# Side-chain swaps in an antibody against the Der KH-like domain

The target, the KH-like domain of the GTPase Der from Hahella chejuensis: AKWSTNQLTTLLEDAVSQHQPPMVNGRRIKLRYAHQGGSNPPLIIVHGNQTDALPNSYKRYLENTFRKVLKVVGTPIRFEFRSGE

The starting antibody Fv: VH: QVQLVQSGAEVKKPGASVKVSCKAFGYTFDDFPLHWVRQAPGQGLEWVGWIIPGLGYTRYAQKFQGRVTMTRDTSISTAYMELSRLRSDDTAVYYCARPAGPRTVKILGYWGQGTMVTVSS VL: DIQMTQSPSSVSASVGDRVTIACQASQSIDNDLNWYQQRPGKAPQLLIYKASTLQSGVPSRFSGSGSGTDFTLTINSLQPEDFATYYCQQSFTRLITFGGGTKLEIK

Backbone model:
Amino acid sequence: AKWSTNQLTTLLEDAVSQHQPPMVNGRRIKLRYAHQGGSNPPLIIVHGNQTDALPNSYKRYLENTFRKVLKVVGTPIRFEFRSGE
Amino acid sequence: QVQLVQSGAEVKKPGASVKVSCKAFGYTFDDFPLHWVRQAPGQGLEWVGWIIPGLGYTRYAQKFQGRVTMTRDTSISTAYMELSRLRSDDTAVYYCARPAGPRTVKILGYWGQGTMVTVSS
Amino acid sequence: DIQMTQSPSSVSASVGDRVTIACQASQSIDNDLNWYQQRPGKAPQLLIYKASTLQSGVPSRFSGSGSGTDFTLTINSLQPEDFATYYCQQSFTRLITFGGGTKLEIK
Repeated sequence: AKWSTNQLTTLLEDAVSQHQPPMVNGRRIKLRYAHQGGSNPPLIIVHGNQTDALPNSYKRYLENTFRKVLKVVGTPIRFEFRSGE
Repeated sequence: QVQLVQSGAEVKKPGASVKVSCKAFGYTFDDFPLHWVRQAPGQGLEWVGWIIPGLGYTRYAQKFQGRVTMTRDTSISTAYMELSRLRSDDTAVYYCARPAGPRTVKILGYWGQGTMVTVSS
Repeated sequence: DIQMTQSPSSVSASVGDRVTIACQASQSIDNDLNWYQQRPGKAPQLLIYKASTLQSGVPSRFSGSGSGTDFTLTINSLQPEDFATYYCQQSFTRLITFGGGTKLEIK
């Protein structure tokens, strides 16, 4: 399966709007966009600030939301969370 | 080059349904959400919802939940908005709109010409 | 549930004037505020996004400023084509919300 940056970013913004990421050190964690980084298996890369500080429970929330909407059966989707530039 | 071309004006009676189409040109239809926004005569803009055509995934404004259905036919790059149980206050111009760029999903850079839907008895 | 309030609802001005239009959000939306121009009988067109960034092709006489809850669109040296209705729009939440509009009329 192949997904565009705009599709994945739309899903990211929808998920974040439903359940905001936490604040860490007085700063809100911001997730800016998502894109596909590979296809065997599919890799979704989420970019933002302070992604190392995201709780595993929040990462799981995002992953579950993406898997539900993308309806991938029998093939795992991998996720990476990247910070910075 | 990006262009959104909508179906023609409609006149409907209260209680009926209307289905407006929006055909996309100049980009990969499946890759961008399409938003629907309406404008009653002399009034402001009101967001109805969006669809991600490649996924068939939709989100609707609460006001329209249960009355609106957004669909698409990817083979002809066309999105549809159907509004049921029409009332006179659904009279409006209905626009489709696409995001301005690949990372700007709610910033509406390209708009269709609008479809006037008139609901009258 | 973010309400967007525009003021004034209308303004009369002359070619060459400087006009300022305000938009206020009911809660902080960071800089996720966009401005649209709608000429009579036409679809809206994006002018400014992320509070202050001009869309490609928009003349430099347009500028936007603000963050949080208070935002301003400024038009320097009005031209005849600038007489239109202007809408702000928040893109902070999943639900897109527009301001009520500001109609700019020729004096």

Antibody residues carry HC for heavy chain or LC for light chain, and residues without a prefix belong to the target. Numbering runs sequentially along each chain and follows no antibody scheme.

The site centres on a helical stretch of the target from T5 to Q18. It offers polar N6 and T10, acidic E13 and D14, and hydrophobic L11, with V69, L70, K30 and Y33 completing much of the surrounding surface. At the start, the HC loops make nearly all the contacts. All structures and binding effects here are computed rather than measured, so they may be mistaken.

## LC R94S

What happens when a long arginine in CDR-L3 becomes a small serine? Predicted affinity increases. LC R94 only grazes D14, S17 and Q18, whereas serine forms a hydrogen bond with S17, and HC V105 gains contact with N6. A short side chain with a definite partner may suit this spot better than a long, loosely held one. LC R94S enters the parent sequence, the design on which the next mutant is built.

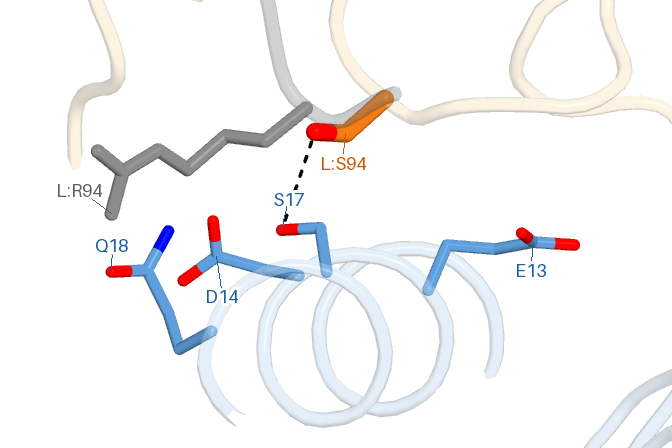
LC R94S near target E13, D14, S17 and Q18, with the old side chain gray, the new one orange and target residues blue. Here and below, any dashes link polar atoms that lie close in one sampled model; the text counts only contacts that most of the models share.

## HC K106R

Does it matter which positive side chain occupies this CDR-H3 position? The swap leaves predicted affinity about the same. Lysine and arginine both lie against E13 and form a salt bridge with it, so arginine brings no new partner. The parent sequence keeps lysine.

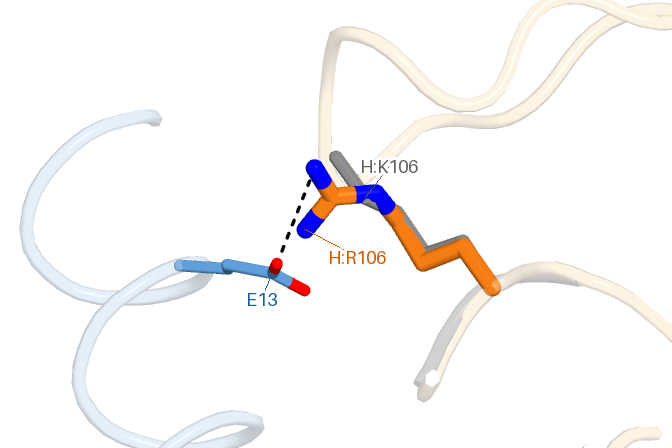
HC K106R beside target E13.

## HC P102L

How does leucine fare in place of this CDR-H3 proline? It is expected to make little difference. Contact with T5 and a backbone-to-backbone hydrogen bond with N6 disappear, but another bond from the loop backbone to N6 survives. The proline ring seems dispensable, though the swap is not kept.

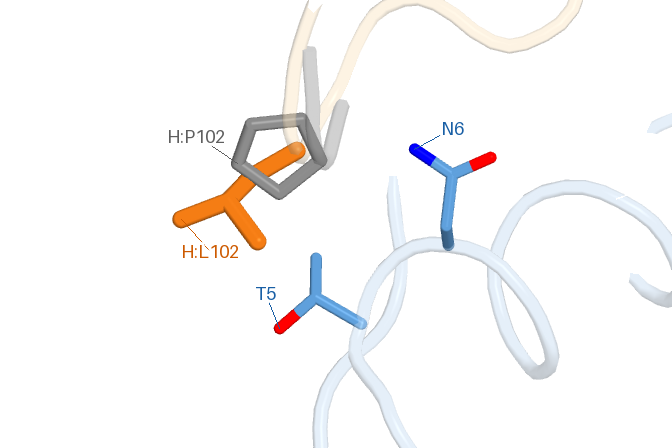
HC P102L with target T5 and N6.

## HC P99A

What about alanine for the proline near the base of CDR-H3? Predicted affinity probably decreases. HC P99 only brushes N6, and alanine has no lasting target contact. Elsewhere, HC P33 loses contact with N6, HC I52 and HC L55 lose L11, and LC K50 approaches the similarly charged K30, although packing on D14 grows. Any cost may be indirect, through a change in how the loops sit. Proline stays.

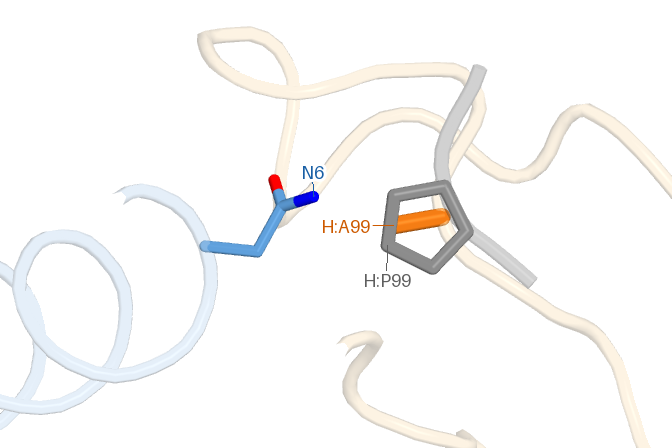
HC P99A near target N6.

## HC Y57I/HC V105T/LC T93V

What follows from changing CDR-H2, CDR-H3 and CDR-L3 together? This combination is expected to hurt. HC Y57 rests on L11 and V69 and hydrogen-bonds to D14, while isoleucine keeps only V69. HC I52 and HC L55 also lose L11. HC T105 trades packing on N6 for a hydrogen bond to E13, and LC position 93 has no steady contact in either form.

Losing the tyrosine, which serves both hydrophobic and polar partners, is a plausible cause, but no mutant isolates it. All three swaps are dropped.

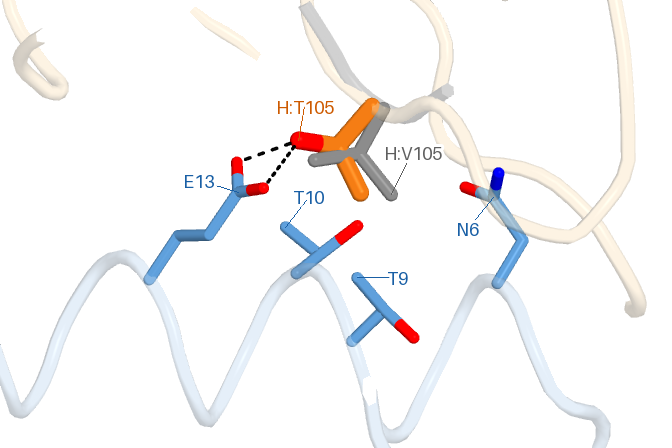
HC V105T with target N6, T9, T10 and E13.

## HC F32S

What does replacing a CDR-H1 aromatic ring with serine do? Predicted affinity holds roughly steady. HC F32 lies against N6, which serine hardly reaches. Backbone hydrogen bonds to N6 are lost at HC G101 and HC P102 but one appears at HC R103, and the LC gains contacts with K30 and E13. These shifts may offset one another. The parent sequence is unchanged.

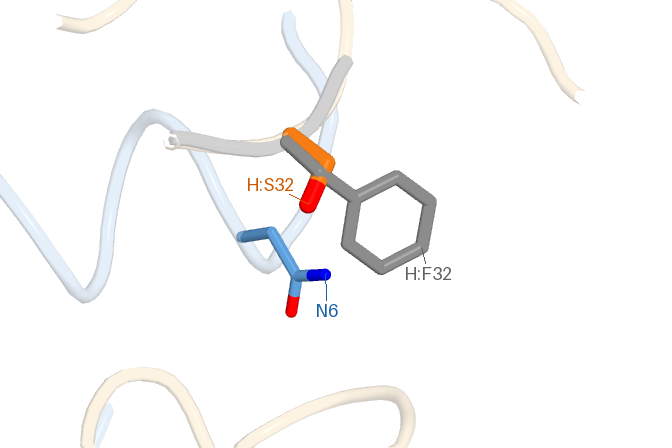
HC F32S beside target N6.

## HC F32Y/HC P102D/LC S94L

How do a tyrosine, an aspartate and a leucine perform as a set? Together they are expected to help. HC Y32 packs against N6 as phenylalanine does. HC D102 retains one backbone hydrogen bond to N6 but loses the other, along with the T5 contact. LC L94 gives up serine's bond to S17 and lies against E13 and D14.

Even acidic residues have carbon atoms that a leucine can cover, which might contribute, but the gain cannot be assigned to one swap. All three join the parent sequence.

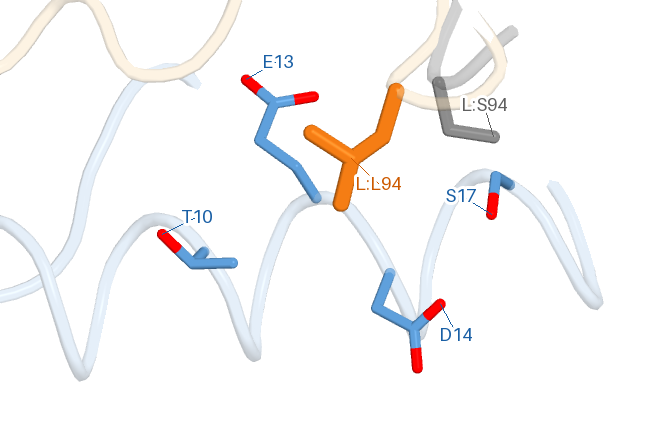
LC S94L with target T10, E13, D14 and S17.

## HC T104S

Does removing a methyl group here in CDR-H3 register? The predicted effect is neutral. Threonine has no stable target contact, and serine only skims N6. New LC contacts with R28 come alongside lost HC packing on Q7 and E13, with no evident net benefit. Threonine is retained.

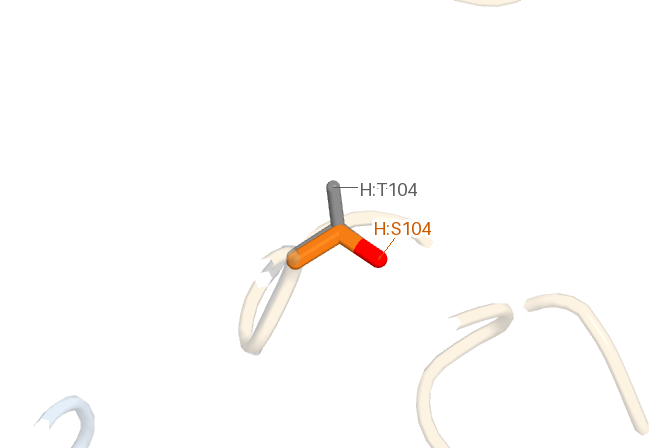
HC T104S, with no target residue close enough to be drawn.

## HC G101S

What if the glycine in this part of CDR-H3 acquires a side chain? Predicted affinity decreases. The contacts do not explain why: the backbone hydrogen bond to N6 persists, and elsewhere contacts form with Q7 and T5 while HC L55 leaves Q7. Glycine can adopt backbone shapes that are costly for other residues, so serine may strain the loop. The swap is discarded.

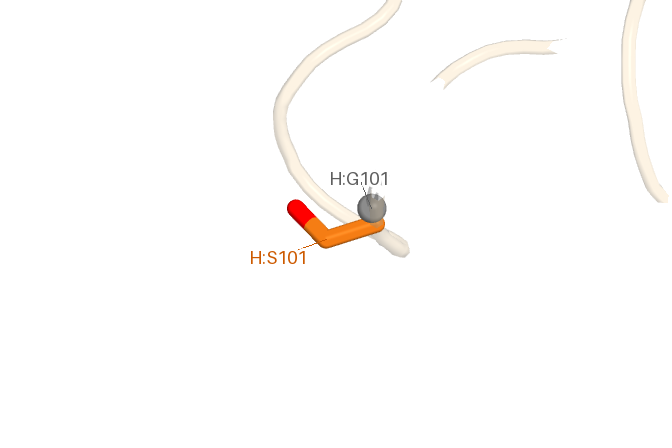
HC G101S, with no target residue within drawing range.

## HC P33T

How does threonine compare with proline in CDR-H1? This swap is expected to help. HC P33 simply rests against N6 and T10. Threonine keeps the T10 packing, hydrogen-bonds to both residues through its side chain, and adds a backbone bond to N6. HC D102 also picks up T5 and a backbone-to-backbone bond with N6.

Proline has neither a backbone NH nor a hydroxyl, so replacing it plausibly lets the loop satisfy this polar patch more fully. HC P33T is carried forward.

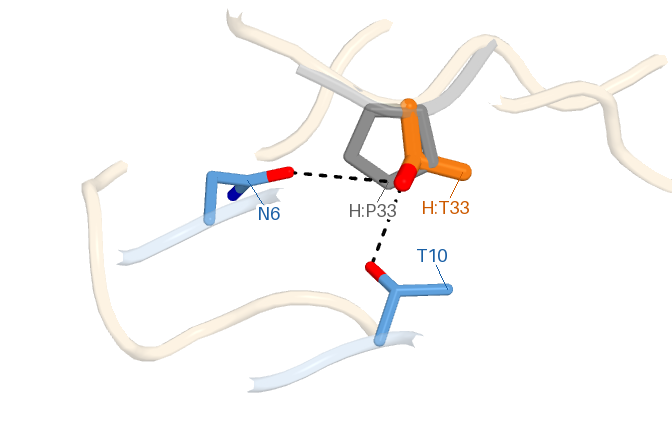
HC P33T with target N6 and T10.

## HC P99G/HC D102E/HC K106R

What comes of three simultaneous swaps within CDR-H3? Little changes in predicted affinity. HC E102 preserves the contacts with T5 and N6, and HC R106 preserves the E13 salt bridge. HC G99 loses proline's faint touch on N6, which also loses its contact with HC V105 and its bond to the HC T33 side chain. Proline at HC position 99 is thus replaceable in this combination, despite the probable cost of alanine earlier. The parent sequence stays as it is.

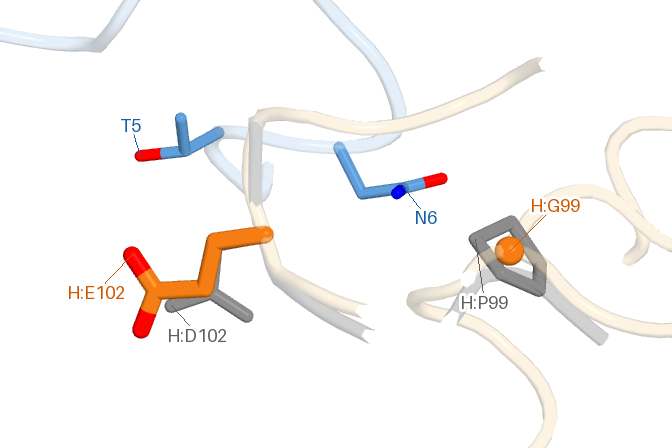
HC D102E and HC P99G near target T5 and N6.

## HC W50H

What is the effect of a smaller, more polar ring in CDR-H2? It is expected neither to help nor to hurt. Tryptophan covers T10 and D14, while histidine reaches only T10. Among other small shifts, HC Y57 settles against D14, perhaps making up the loss. Tryptophan remains.

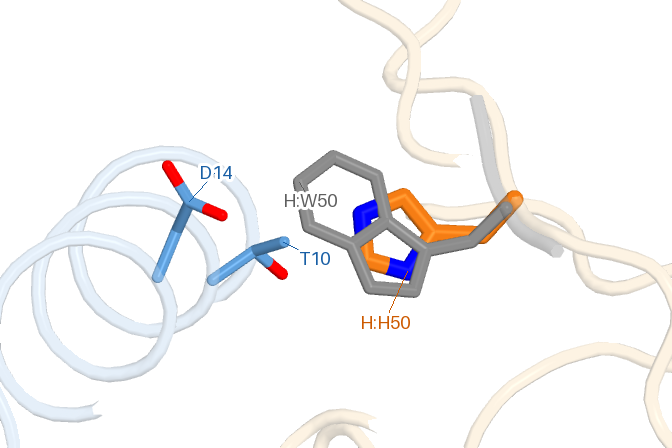
HC W50H with target T10 and D14.

## HC T33I

What happens when this CDR-H1 threonine becomes a nonpolar isoleucine? Predicted affinity is essentially unchanged. Both side-chain hydrogen bonds vanish, while the backbone bond to N6 and the packing on T10 remain. This suggests that threonine's advantage over proline owes more to the backbone NH than to the hydroxyl. The parent sequence keeps threonine.

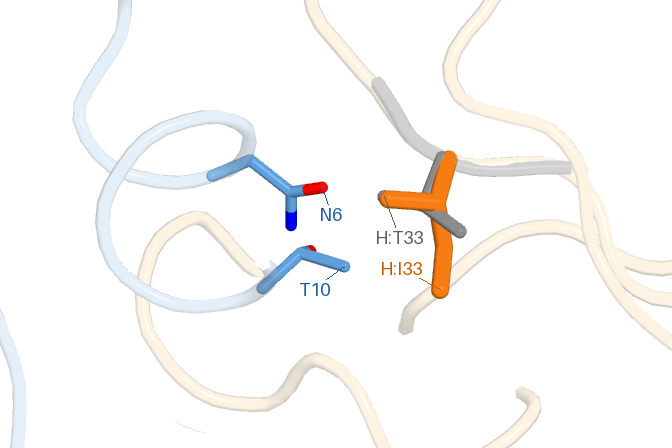
HC T33I beside target N6 and T10.

## LC L94E

How does a negative charge fare next to the acidic part of the helix? The mutant is predicted to bind about as well as the parent sequence. Leucine touches E13 and D14, whereas glutamate touches E13, V16 and S17, possibly easing repulsion by avoiding D14. Other contacts shuffle, including loss of the salt bridge from LC D30 to K30. Leucine stays, though it does not appear uniquely suited here.

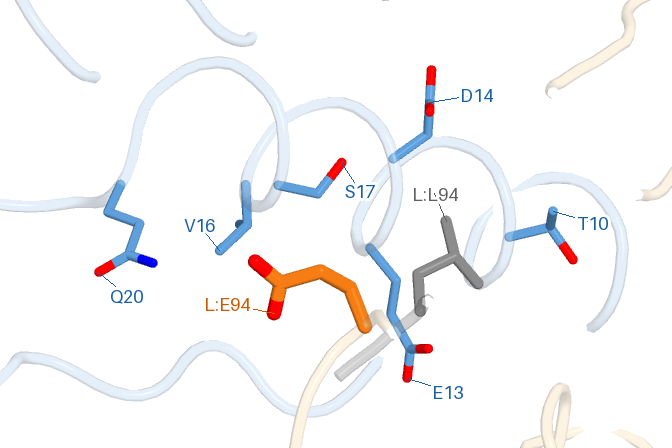
LC L94E among target residues including E13, D14, V16 and S17.

## LC F92E

And what does glutamate do in place of the CDR-L3 phenylalanine? No clear change in affinity is expected. LC F92 has no persistent target contact, while glutamate forms a salt bridge with K30. Surface charge pairs often do little more than repay the cost of shedding water, which may be the case here. The swap is not adopted.

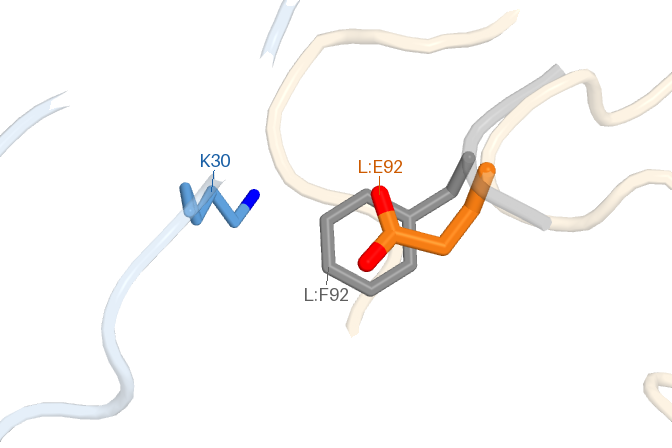
LC F92E beside target K30.

## HC K106Y

What if an uncharged aromatic residue replaces the CDR-H3 lysine? Predicted affinity stays about level. Tyrosine loses the salt bridge with E13 but still lies against that residue, and LC L94 shifts from E13 to S17. Since lysine, arginine and tyrosine perform similarly, the positive charge seems optional. Lysine is kept.

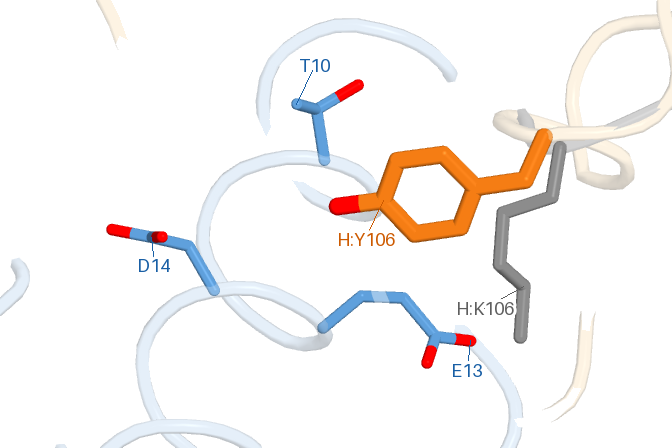
HC K106Y with target T10, E13 and D14.

## HC F32Y/HC P33T/HC P102D/LC R94L

The best design overall is the HC P33T mutant, which differs from the start by these four swaps: VH: QVQLVQSGAEVKKPGASVKVSCKAFGYTFDDYTLHWVRQAPGQGLEWVGWIIPGLGYTRYAQKFQGRVTMTRDTSISTAYMELSRLRSDDTAVYYCARPAGDRTVKILGYWGQGTMVTVSS VL: DIQMTQSPSSVSASVGDRVTIACQASQSIDNDLNWYQQRPGKAPQLLIYKASTLQSGVPSRFSGSGSGTDFTLTINSLQPEDFATYYCQQSFTLLITFGGGTKLEIK

Its predicted affinity is far higher than that of the starting antibody, and its interface is modelled with confidence.

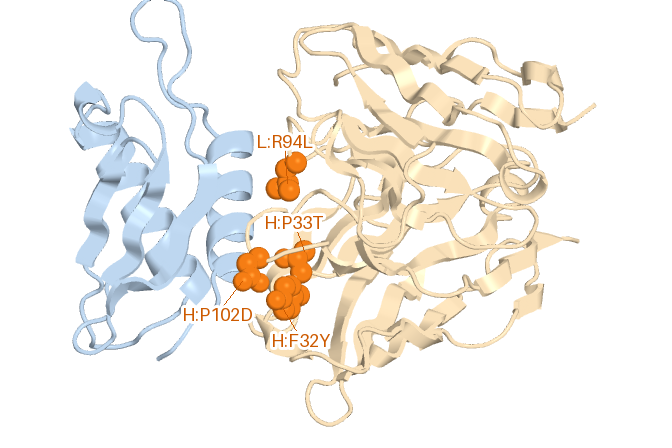
The whole final complex, with the target pale blue, the antibody pale orange and the side chains that differ from the start as orange spheres.

## What this target wants from a binder

The predictions favor loops that surround N6 with backbone hydrogen bonds, here from HC positions 33, 101 and 102. At HC position 33, they favor a residue with a backbone NH and a side chain that covers T10, such as threonine or isoleucine. HC position 101 does better as glycine than as serine, while HC positions 32 and 102 tolerate varied side chains.

Farther along the helix, the favored designs keep HC Y57 across L11, V69 and D14, HC R59 paired with D14, and HC V105 against T9, T10 and E13, although none is tested alone. Tryptophan or histidine at HC position 50 covers T10, and a long or aromatic side chain at HC position 106 covers E13. At LC position 94, serine is preferred to arginine, and leucine and glutamate serve about equally in the final background.

The predictions argue against proline at HC position 33, arginine at LC position 94, HC G101S, the HC Y57I/HC V105T/LC T93V combination and probably HC P99A. They give little reward for an extra salt bridge to K30, and favor a close fit along the helix with the loop backbones bonded to N6.